# Nanobody replacements at a helical site on a DUF2200 protein

This site asks a binder to cover hydrophobic side chains set among lysines, arginines and aspartates, whose charges need either water or a polar partner. The target is a DUF2200 domain-containing protein from the Terrabacteria group, and the binder is a nanobody. Every structure and binding outcome described here comes from computation, and none from experiment.

Target sequence: MANPKLLQMSFSRIYDAYVQKLARKGQSEQDLRTTITWLTGYSSTALQQQLDNQVSLTTFFTAMPQLNQNADKITGVICGVRVESITDPLMQRIRYLDKLVDELARGKDMAKILRA

Starting nanobody: EVQLVESGGGLVKPGGSLRLSCAASGFTEIFVTDAWFRQAPGKEREFVSAILWTGETNYADSVKGRFTISRDNAKNSLYLQMNSLRAEDTAVYYCARGSAFRDPYSPAGYYYWGQGTLVTVSS

Modelled complex:
């Protein structure tokens, strides 16, 4: 059975988990925020509003202003799945972010993370 | 690449204890579930315990109260404390990591597996 409760969990809890993981890898919260705003089209202020309002993971990714036009250049494997092969748009957006955060945690250059 | 390596298996008498370890490397993913499965000879691999990315734990009914799963994120390690061991606990124990979006009880949701460590519980 899939775990639908994860999709209903607040994005702010997921964001906090990202911050903690990245801190263990010496990576800044500011780079995380830059990555999220690049991917989703939220402004810094709008991102903070979503965090403060405790919106669900589902709401965060369905209500985002605009998927970055270069998001299709995000490729590779995360948790055994090639992100470019995901057909469900919600899951692909979630996995896009997960892939970019993985790259940030590994210390990849921001200029390469933010696909041009 | 992701790599999982189990250790700590061995021969133990009924009522005894063992602590299994699983060293993980190459992991940076956040939406993961870590788990222990086991396989006795001639049987299918069965769920033992899982720890979700949130820290929530799940146990098979047959091990609840006797086994404790834990994770040390700083050491990138997964553990299984096994107490009050019984002959039916004899199996090869595997650690696994999979997607937080899949069923934690099903082996199908796990994409990374260790090679296994043998636990034998015998008089």
């Amino acid at each position: 059975m899939a775990n639908p409760k994860l999709l209903q969990m607040s994005f702010s809890r997921i964001y906090d988990a990202y911050v903690q993981k990245l801190a263990r890898k010496g990576q800044s919260e500011q780079d995380l925020r830059t990555t999220i705003t690049w991917l989703t089209g939220y402004s810094s202020t709008a991102l903070q509003q979503q965090l403060d309002n405790q919106v669900s993971l589902t709401t965060f990714f369905t209500a985002m202003p605009q998927l970055n036009q270069n998001a299709d250049k995000i490729t590779g494997v995360i948790c055994g799945v090639r992100v470019e092969s995901i057909t469900d748009p919600l899951m692909q957006r979630i996995r896009y972010l997960d892939k970019l955060v993985d790259e940030l945690a590994r210390g990849k250059d921001m200029a390469k993370i933010l696909r041009a | 690449e992701v790599q999982l390596v189990e250790s700590g298996g061995g021969l133990v008498k009924p009522g005894g204890s063992l602590r299994l370890s699983c060293a993980a490397s190459g992991f940076t993913e956040i939406f993961v579930t870590d788990a222990w499965f086991r396989q006795a000879p001639g049987k299918e691999r069965e769920f033992v315990s899982a720890i979700l990315w949130t820290g929530e734990t799940n146990y098979a009914d047959s091990v609840k109260g006797r086994f404790t799963i834990s994770r040390d994120n700083a050491k990138n390690s997964l553990y299984l404390q096994m107490n009050s061991l019984r002959a039916e606990d004899t199996a090869v124990y595997y650690c696994a990591r999979g997607s937080a979006f899949r069923d934690p009880y099903s082996p199908a949701g796990y994409y990374y597996w260790g090679q296994g460590t043998l636990v034998t519980v015998s008089s």

Numbering runs sequentially along each chain and follows no antibody scheme.

## W53F

W53F, in CDR2, increases predicted affinity over the start. Tryptophan lies against the target's Leu6, Met9, Ile14 and Ala17, and phenylalanine keeps all but Ala17 in this model. The smaller ring may settle more easily into this hydrophobic patch, though the contacts alone do not explain the gain. The replacement is carried forward.

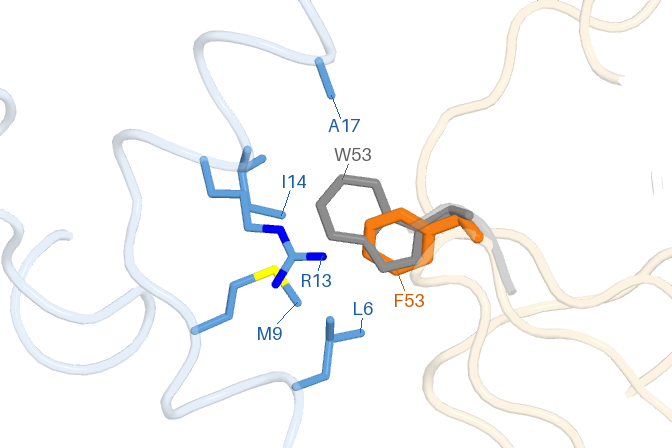
W53F, with the old side chain in gray, the new one in orange, and target residues Leu6, Met9, Arg13, Ile14 and Ala17 in blue. Dashes in these pictures mark polar contacts in a single prediction; only those that persist from model to model count as bonds in the text.

## I30R

With I30R in CDR1, the variant is predicted to bind far worse than the best design so far. Isoleucine rests on the target's Tyr18 and Lys21, whereas the arginine variant cannot be placed reliably. A long, positive side chain probably suits neither the available space nor the neighboring lysine. Ile30 stays.

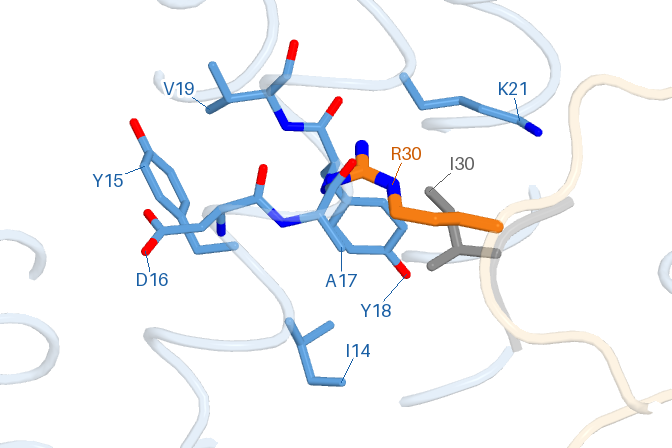
I30R laid onto the earlier design's pose, near target residues Ile14, Ala17, Tyr18 and Lys21.

## F31L/T54G

Pairing F31L in CDR1 with T54G in CDR2 brings a large increase in predicted affinity. Leucine keeps phenylalanine's contacts with the target's Ile14 and Asp98 but leaves Tyr18. Position 54 trades packing against target Met9 for a backbone hydrogen bond to Arg13, and the binder's Glu56 gains a salt bridge to target Lys5.

Leucine may fit more comfortably, and glycine may let CDR2 bend toward new polar partners, but their contributions cannot be separated. Both join W53F in the best design so far.

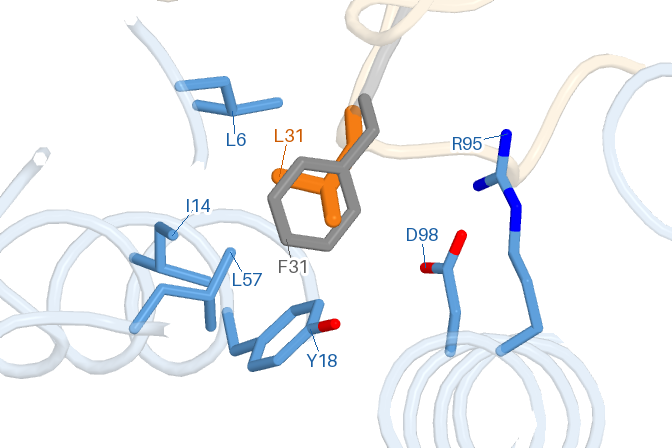
F31L among target residues Leu6, Ile14, Tyr18, Leu57, Arg95 and Asp98.

## T28S

Predicted affinity is essentially unchanged by T28S in CDR1. Threonine hydrogen-bonds to the target's Asp102 and Arg106 and leans on the latter, while serine only grazes these residues and Lys21. The contacts do not explain why this loss costs so little. Thr28 is retained.

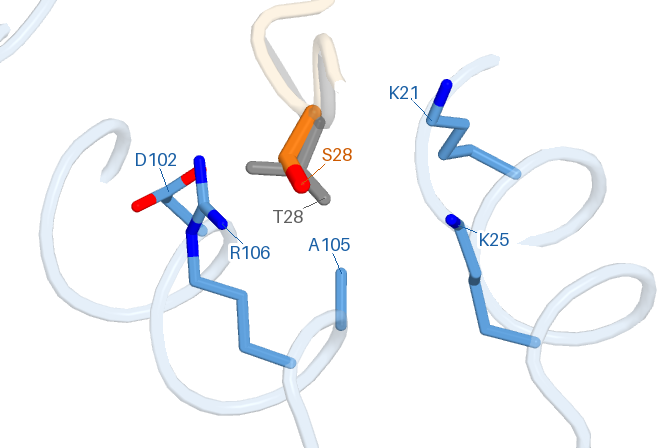
T28S beside target residues Lys21, Asp102, Ala105 and Arg106.

## F101M/Y111T

The CDR3 pair F101M/Y111T sharply decreases predicted affinity. In the best design so far, Phe101 nestles among the target's Met1, Leu6, Leu7, Leu57, Met91, Ile94 and Arg95. Methionine preserves a backbone hydrogen bond to target Asn3 but reaches only Leu6, Ile94 and Arg95. At position 111, tyrosine covers target Cys79 and Gly80, whereas threonine touches only Cys79, hydrogen-bonding to its backbone.

New packing by the binder's Glu56, Ser99 and Ala100 does not compensate. Lost aromatic surface is a likely cause, at either position or both, and neither replacement is kept.

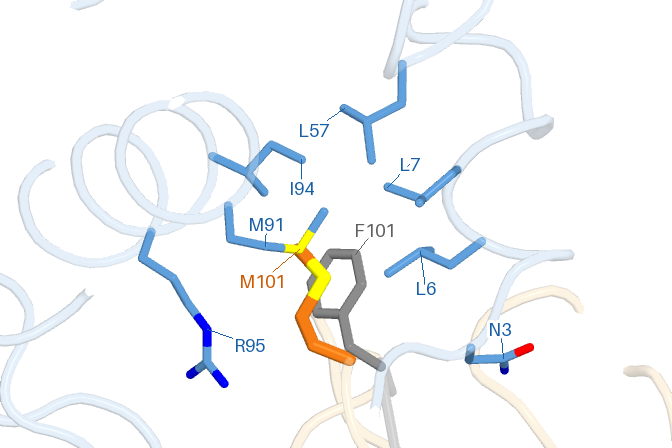
F101M with target residues Asn3, Leu6, Leu7, Leu57, Met91, Ile94 and Arg95.

## T28L

The T28L variant is predicted to bind worse. Leucine lies against the target's Lys21, Ala105 and Arg106, and its backbone hydrogen-bonds to Lys21. However, threonine's bonds to Asp102 and Arg106 disappear, as does a backbone bond from the binder's Ala100 to target Asn3. Since serine also gives up threonine's bonds without a clear penalty, leucine's nonpolar bulk seems the likelier problem. Thr28 stays.

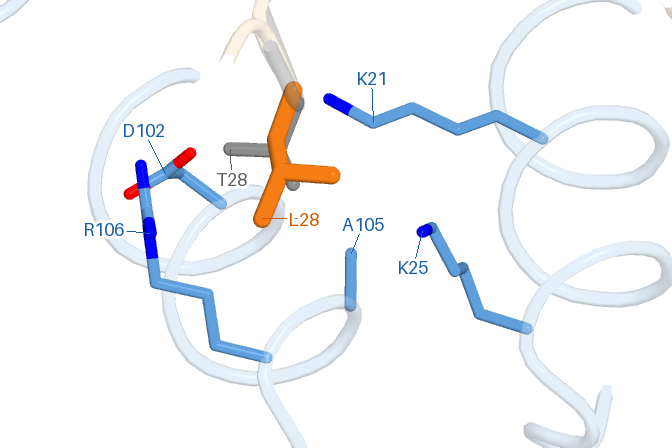
T28L near target residues Lys21, Asp102, Ala105 and Arg106.

## F53Y

Adding a hydroxyl through F53Y decreases predicted affinity. In the best design so far, Phe53 meets the target's Leu6, Met9, Ile14 and Ala17. Tyrosine holds only Leu6 and Met9, and the binder's Leu31 loses touch with target Asp98. The ring may shift to avoid burying its hydroxyl against nonpolar side chains. Phe53 remains.

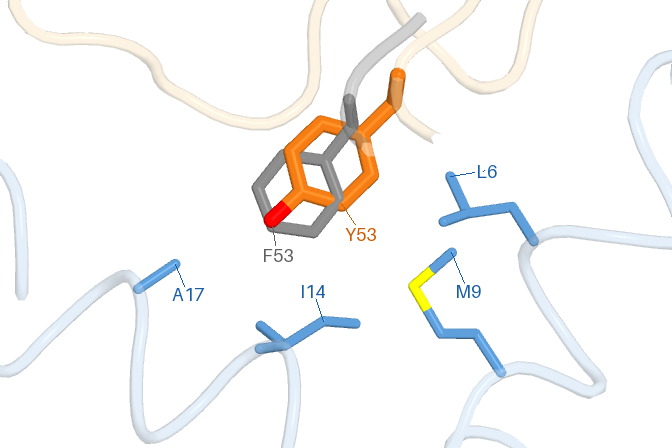
F53Y against target residues Leu6, Met9, Ile14 and Ala17.

## E56Y

E56Y, in CDR2, gives a variant predicted to bind worse. Glutamate forms a salt bridge with the target's Lys5, while tyrosine finds no lasting partner. This suggests that charge is more useful here than aromatic surface, and Glu56 is kept.

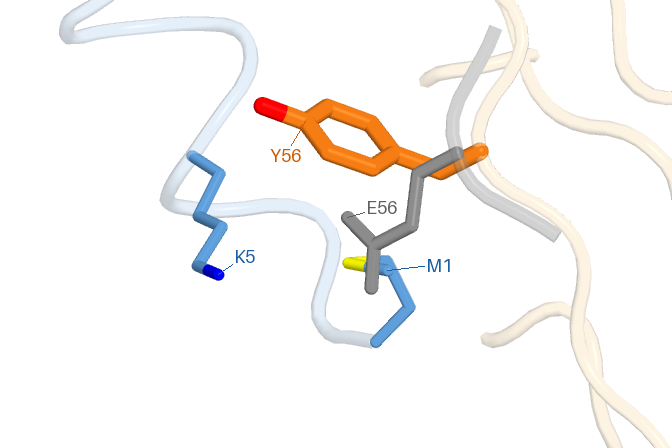
E56Y with target residues Met1 and Lys5.

## L31D

Predicted affinity decreases greatly with L31D. Leucine sits against the target's Ile14 and Asp98, but the aspartate variant has no dependable bound model. Burying a carboxylate beside a hydrophobic residue and another negative charge is probably costly. The replacement is dropped.

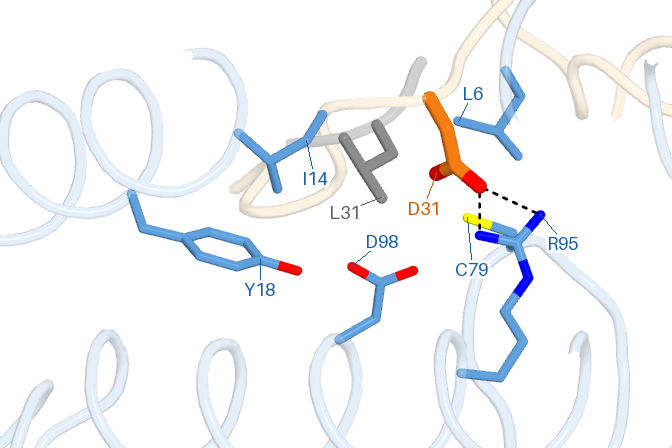
L31D among target residues Leu6, Ile14, Tyr18, Arg95 and Asp98.

## L31N

The L31N variant is predicted to bind far worse. Leucine's packing on the target's Ile14 and Asp98 again gives way to an uncertain placement. Asparagine is neutral and close to leucine in size, so polarity, even without charge, appears poorly tolerated here. Leu31 stays.

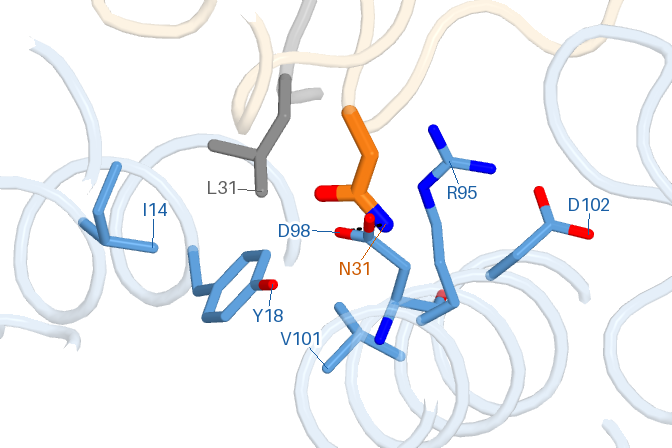
L31N near target residues Ile14, Tyr18, Arg95, Asp98 and Asp102.

## I30W

I30W causes a large decrease in predicted affinity. Isoleucine contacts the target's Ala17, Tyr18 and Lys21 in the best design so far, and tryptophan loses Ala17. The binder's nearby Thr28 also loses its hydrogen bonds to target Asp102 and Arg106, along with its packing on Arg106. The bulky indole plausibly pushes this stretch of CDR1 out of place, and it is not adopted.

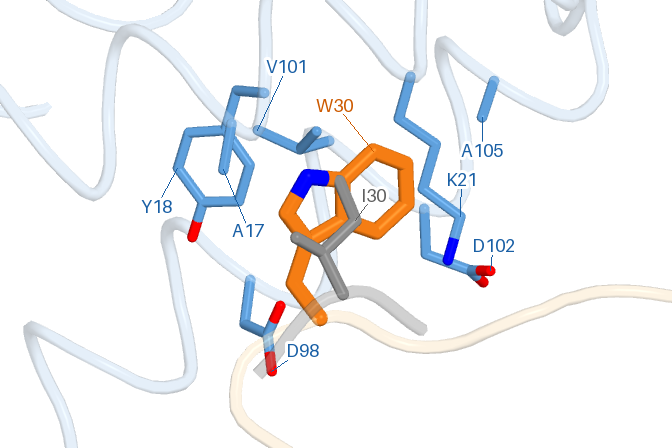
I30W beside target residues Ala17, Tyr18, Lys21, Val101 and Asp102.

## G26L

With G26L in CDR1, predicted affinity decreases. Glycine and leucine both merely brush the target's Arg106, but the binder's Thr28 stops packing against that arginine. Leucine adds no useful contact and may restrict a backbone shape that glycine allows. Gly26 is retained.

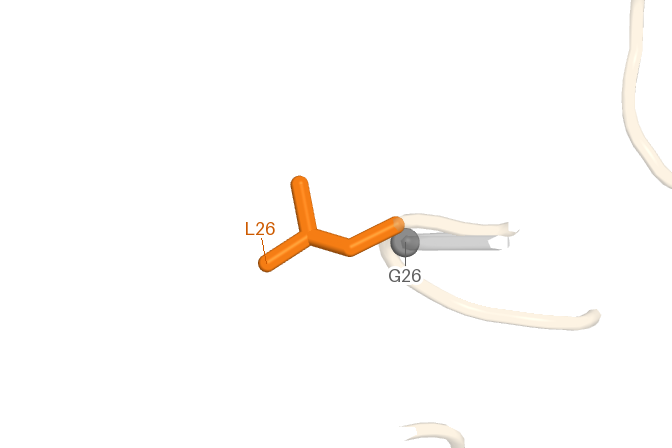
G26L, with no target residue near enough to be drawn.

## L31I

Exchanging isomers through L31I decreases predicted affinity. Isoleucine keeps the target's Ile14 but touches Tyr18 in place of Asp98. The penalty is milder than with the polar replacements, suggesting that hydrophobic character matters most here and that branching refines the fit. Leu31 remains.

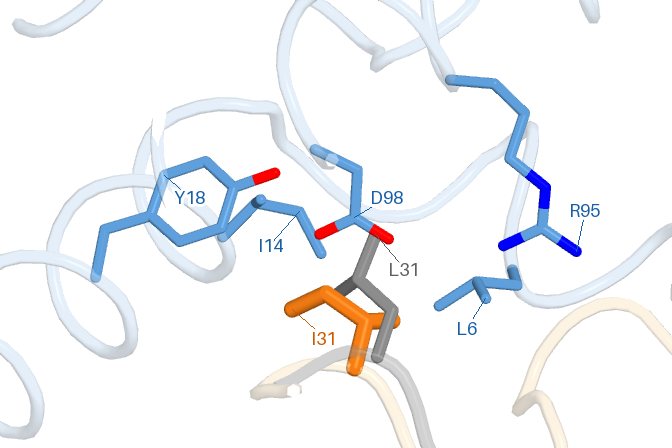
L31I with target residues Leu6, Ile14, Tyr18, Arg95 and Asp98.

## F101Y/Y111D

The variant carrying F101Y/Y111D is predicted to bind far worse. Tyr101 keeps the backbone bond to the target's Asn3 and packing with Leu6, Met91, Ile94 and Arg95, but loses Met1, Leu7 and Leu57. Asp111 retains target Gly80 and loses Cys79, which the binder's Ser99 now touches. Both replacements bring polar groups to largely nonpolar surfaces, so either could be responsible. Neither is carried forward.

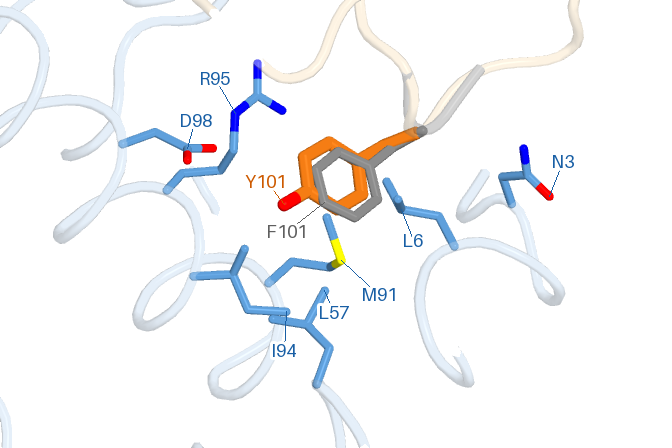
F101Y among target residues Asn3, Leu6, Leu57, Met91, Ile94 and Arg95.

## E29Y

A decrease in predicted affinity follows E29Y in CDR1. Tyrosine rests on the target's Ile78 and Cys79, as glutamate does. Nearby, target Arg106 loses its hydrogen bond with the binder's Thr28 and gains one with the backbone of Gly26. The ring may nudge the loop, though these contacts do not clearly explain the result. Glu29 stays.

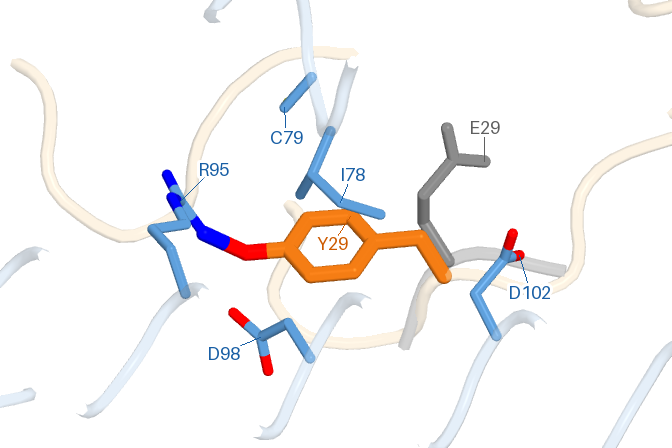
E29Y near target residues Ile78, Cys79, Arg95, Asp98 and Asp102.

## I30V

The I30V variant is predicted to bind better. Valine reaches the same target residues as isoleucine, Ala17, Tyr18 and Lys21, so no new partner accounts for the gain. Taken with the arginine and tryptophan results, this suggests a tight space that suits a compact side chain. I30V joins the best design so far.

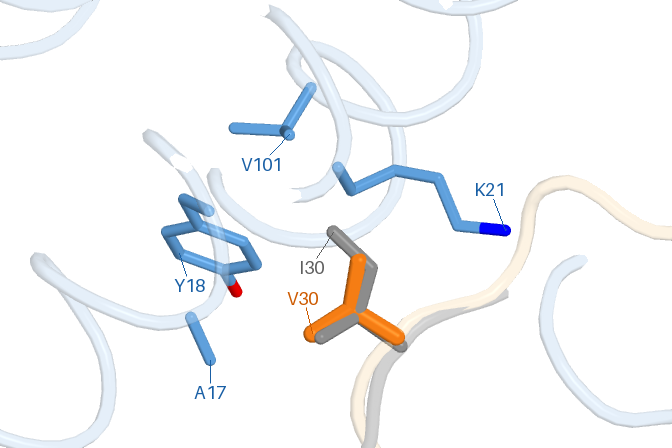
I30V against target residues Ala17, Tyr18, Lys21 and Val101.

## L31N/A100H

Combining L31N in CDR1 with A100H in CDR3 greatly decreases predicted affinity. Beforehand, Leu31 contacts the target's Ile14 and Asp98, and the Ala100 backbone hydrogen-bonds to target Asn3. Afterward, no trustworthy bound arrangement emerges. L31N alone carries a large penalty in the earlier background and could account for this one, leaving histidine's effect unknown. Neither replacement is kept.

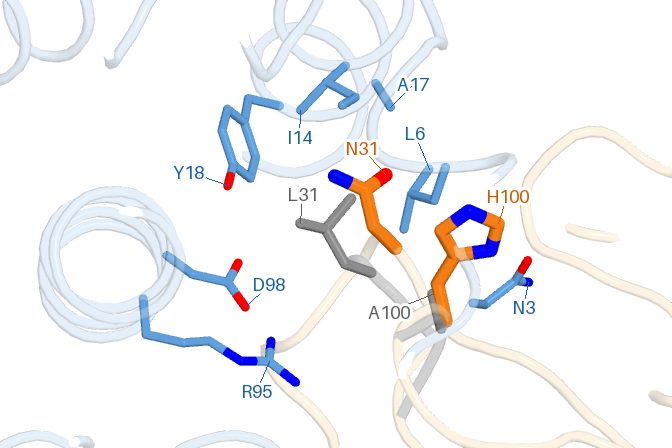
L31N/A100H laid onto the earlier design's pose, with target residues Asn3, Leu6, Ile14, Tyr18, Arg95 and Asp98.

## I30V/F31L/W53F/T54G and the target's preferences

The best design overall carries I30V/F31L/W53F/T54G and is predicted to bind far better than the start, with a confidently modelled interface.

Final nanobody: EVQLVESGGGLVKPGGSLRLSCAASGFTEVLVTDAWFRQAPGKEREFVSAILFGGETNYADSVKGRFTISRDNAKNSLYLQMNSLRAEDTAVYYCARGSAFRDPYSPAGYYYWGQGTLVTVSS

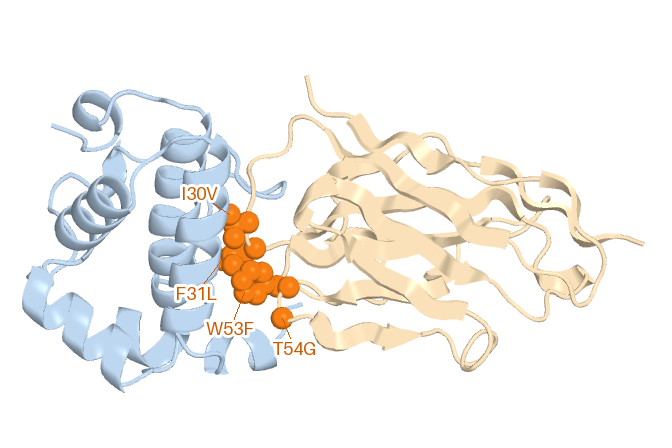
The whole final complex, with the target in pale blue, the binder in pale orange and the side chains that differ from the start as orange spheres.

The predictions favor a closely fitted hydrophobic center. On the binder, that means compact valine at 30 against target Ala17, Tyr18 and Lys21, leucine at 31 against Ile14 and Asp98, and phenylalanine at 53 over Leu6, Met9, Ile14 and Ala17. In CDR3 they favor Phe101 in the target cluster around Leu57 and Ile94, with Tyr111 over Cys79 and Gly80, although these positions are only varied together.

Around that center, the favored binder has Glu56 opposite target Lys5, threonine or serine at 28, glutamate over tyrosine at 29, and glycine at 26. Glycine at 54 is supported only in combination with Leu31. Modelled hydrogen bonds also tie CDR1 to the target's Lys21, Asp102 and Arg106, and CDR3 to Asn3 and Arg95.

The predictions argue most strongly against polar residues at binder position 31, large ones at 30, and jointly making 101 and 111 smaller or more polar. They also disfavor leucine at 26 or 28, isoleucine at 31, and tyrosine at 53 or 56. Across this site, a side chain of fitting size and polarity is favored over added bulk.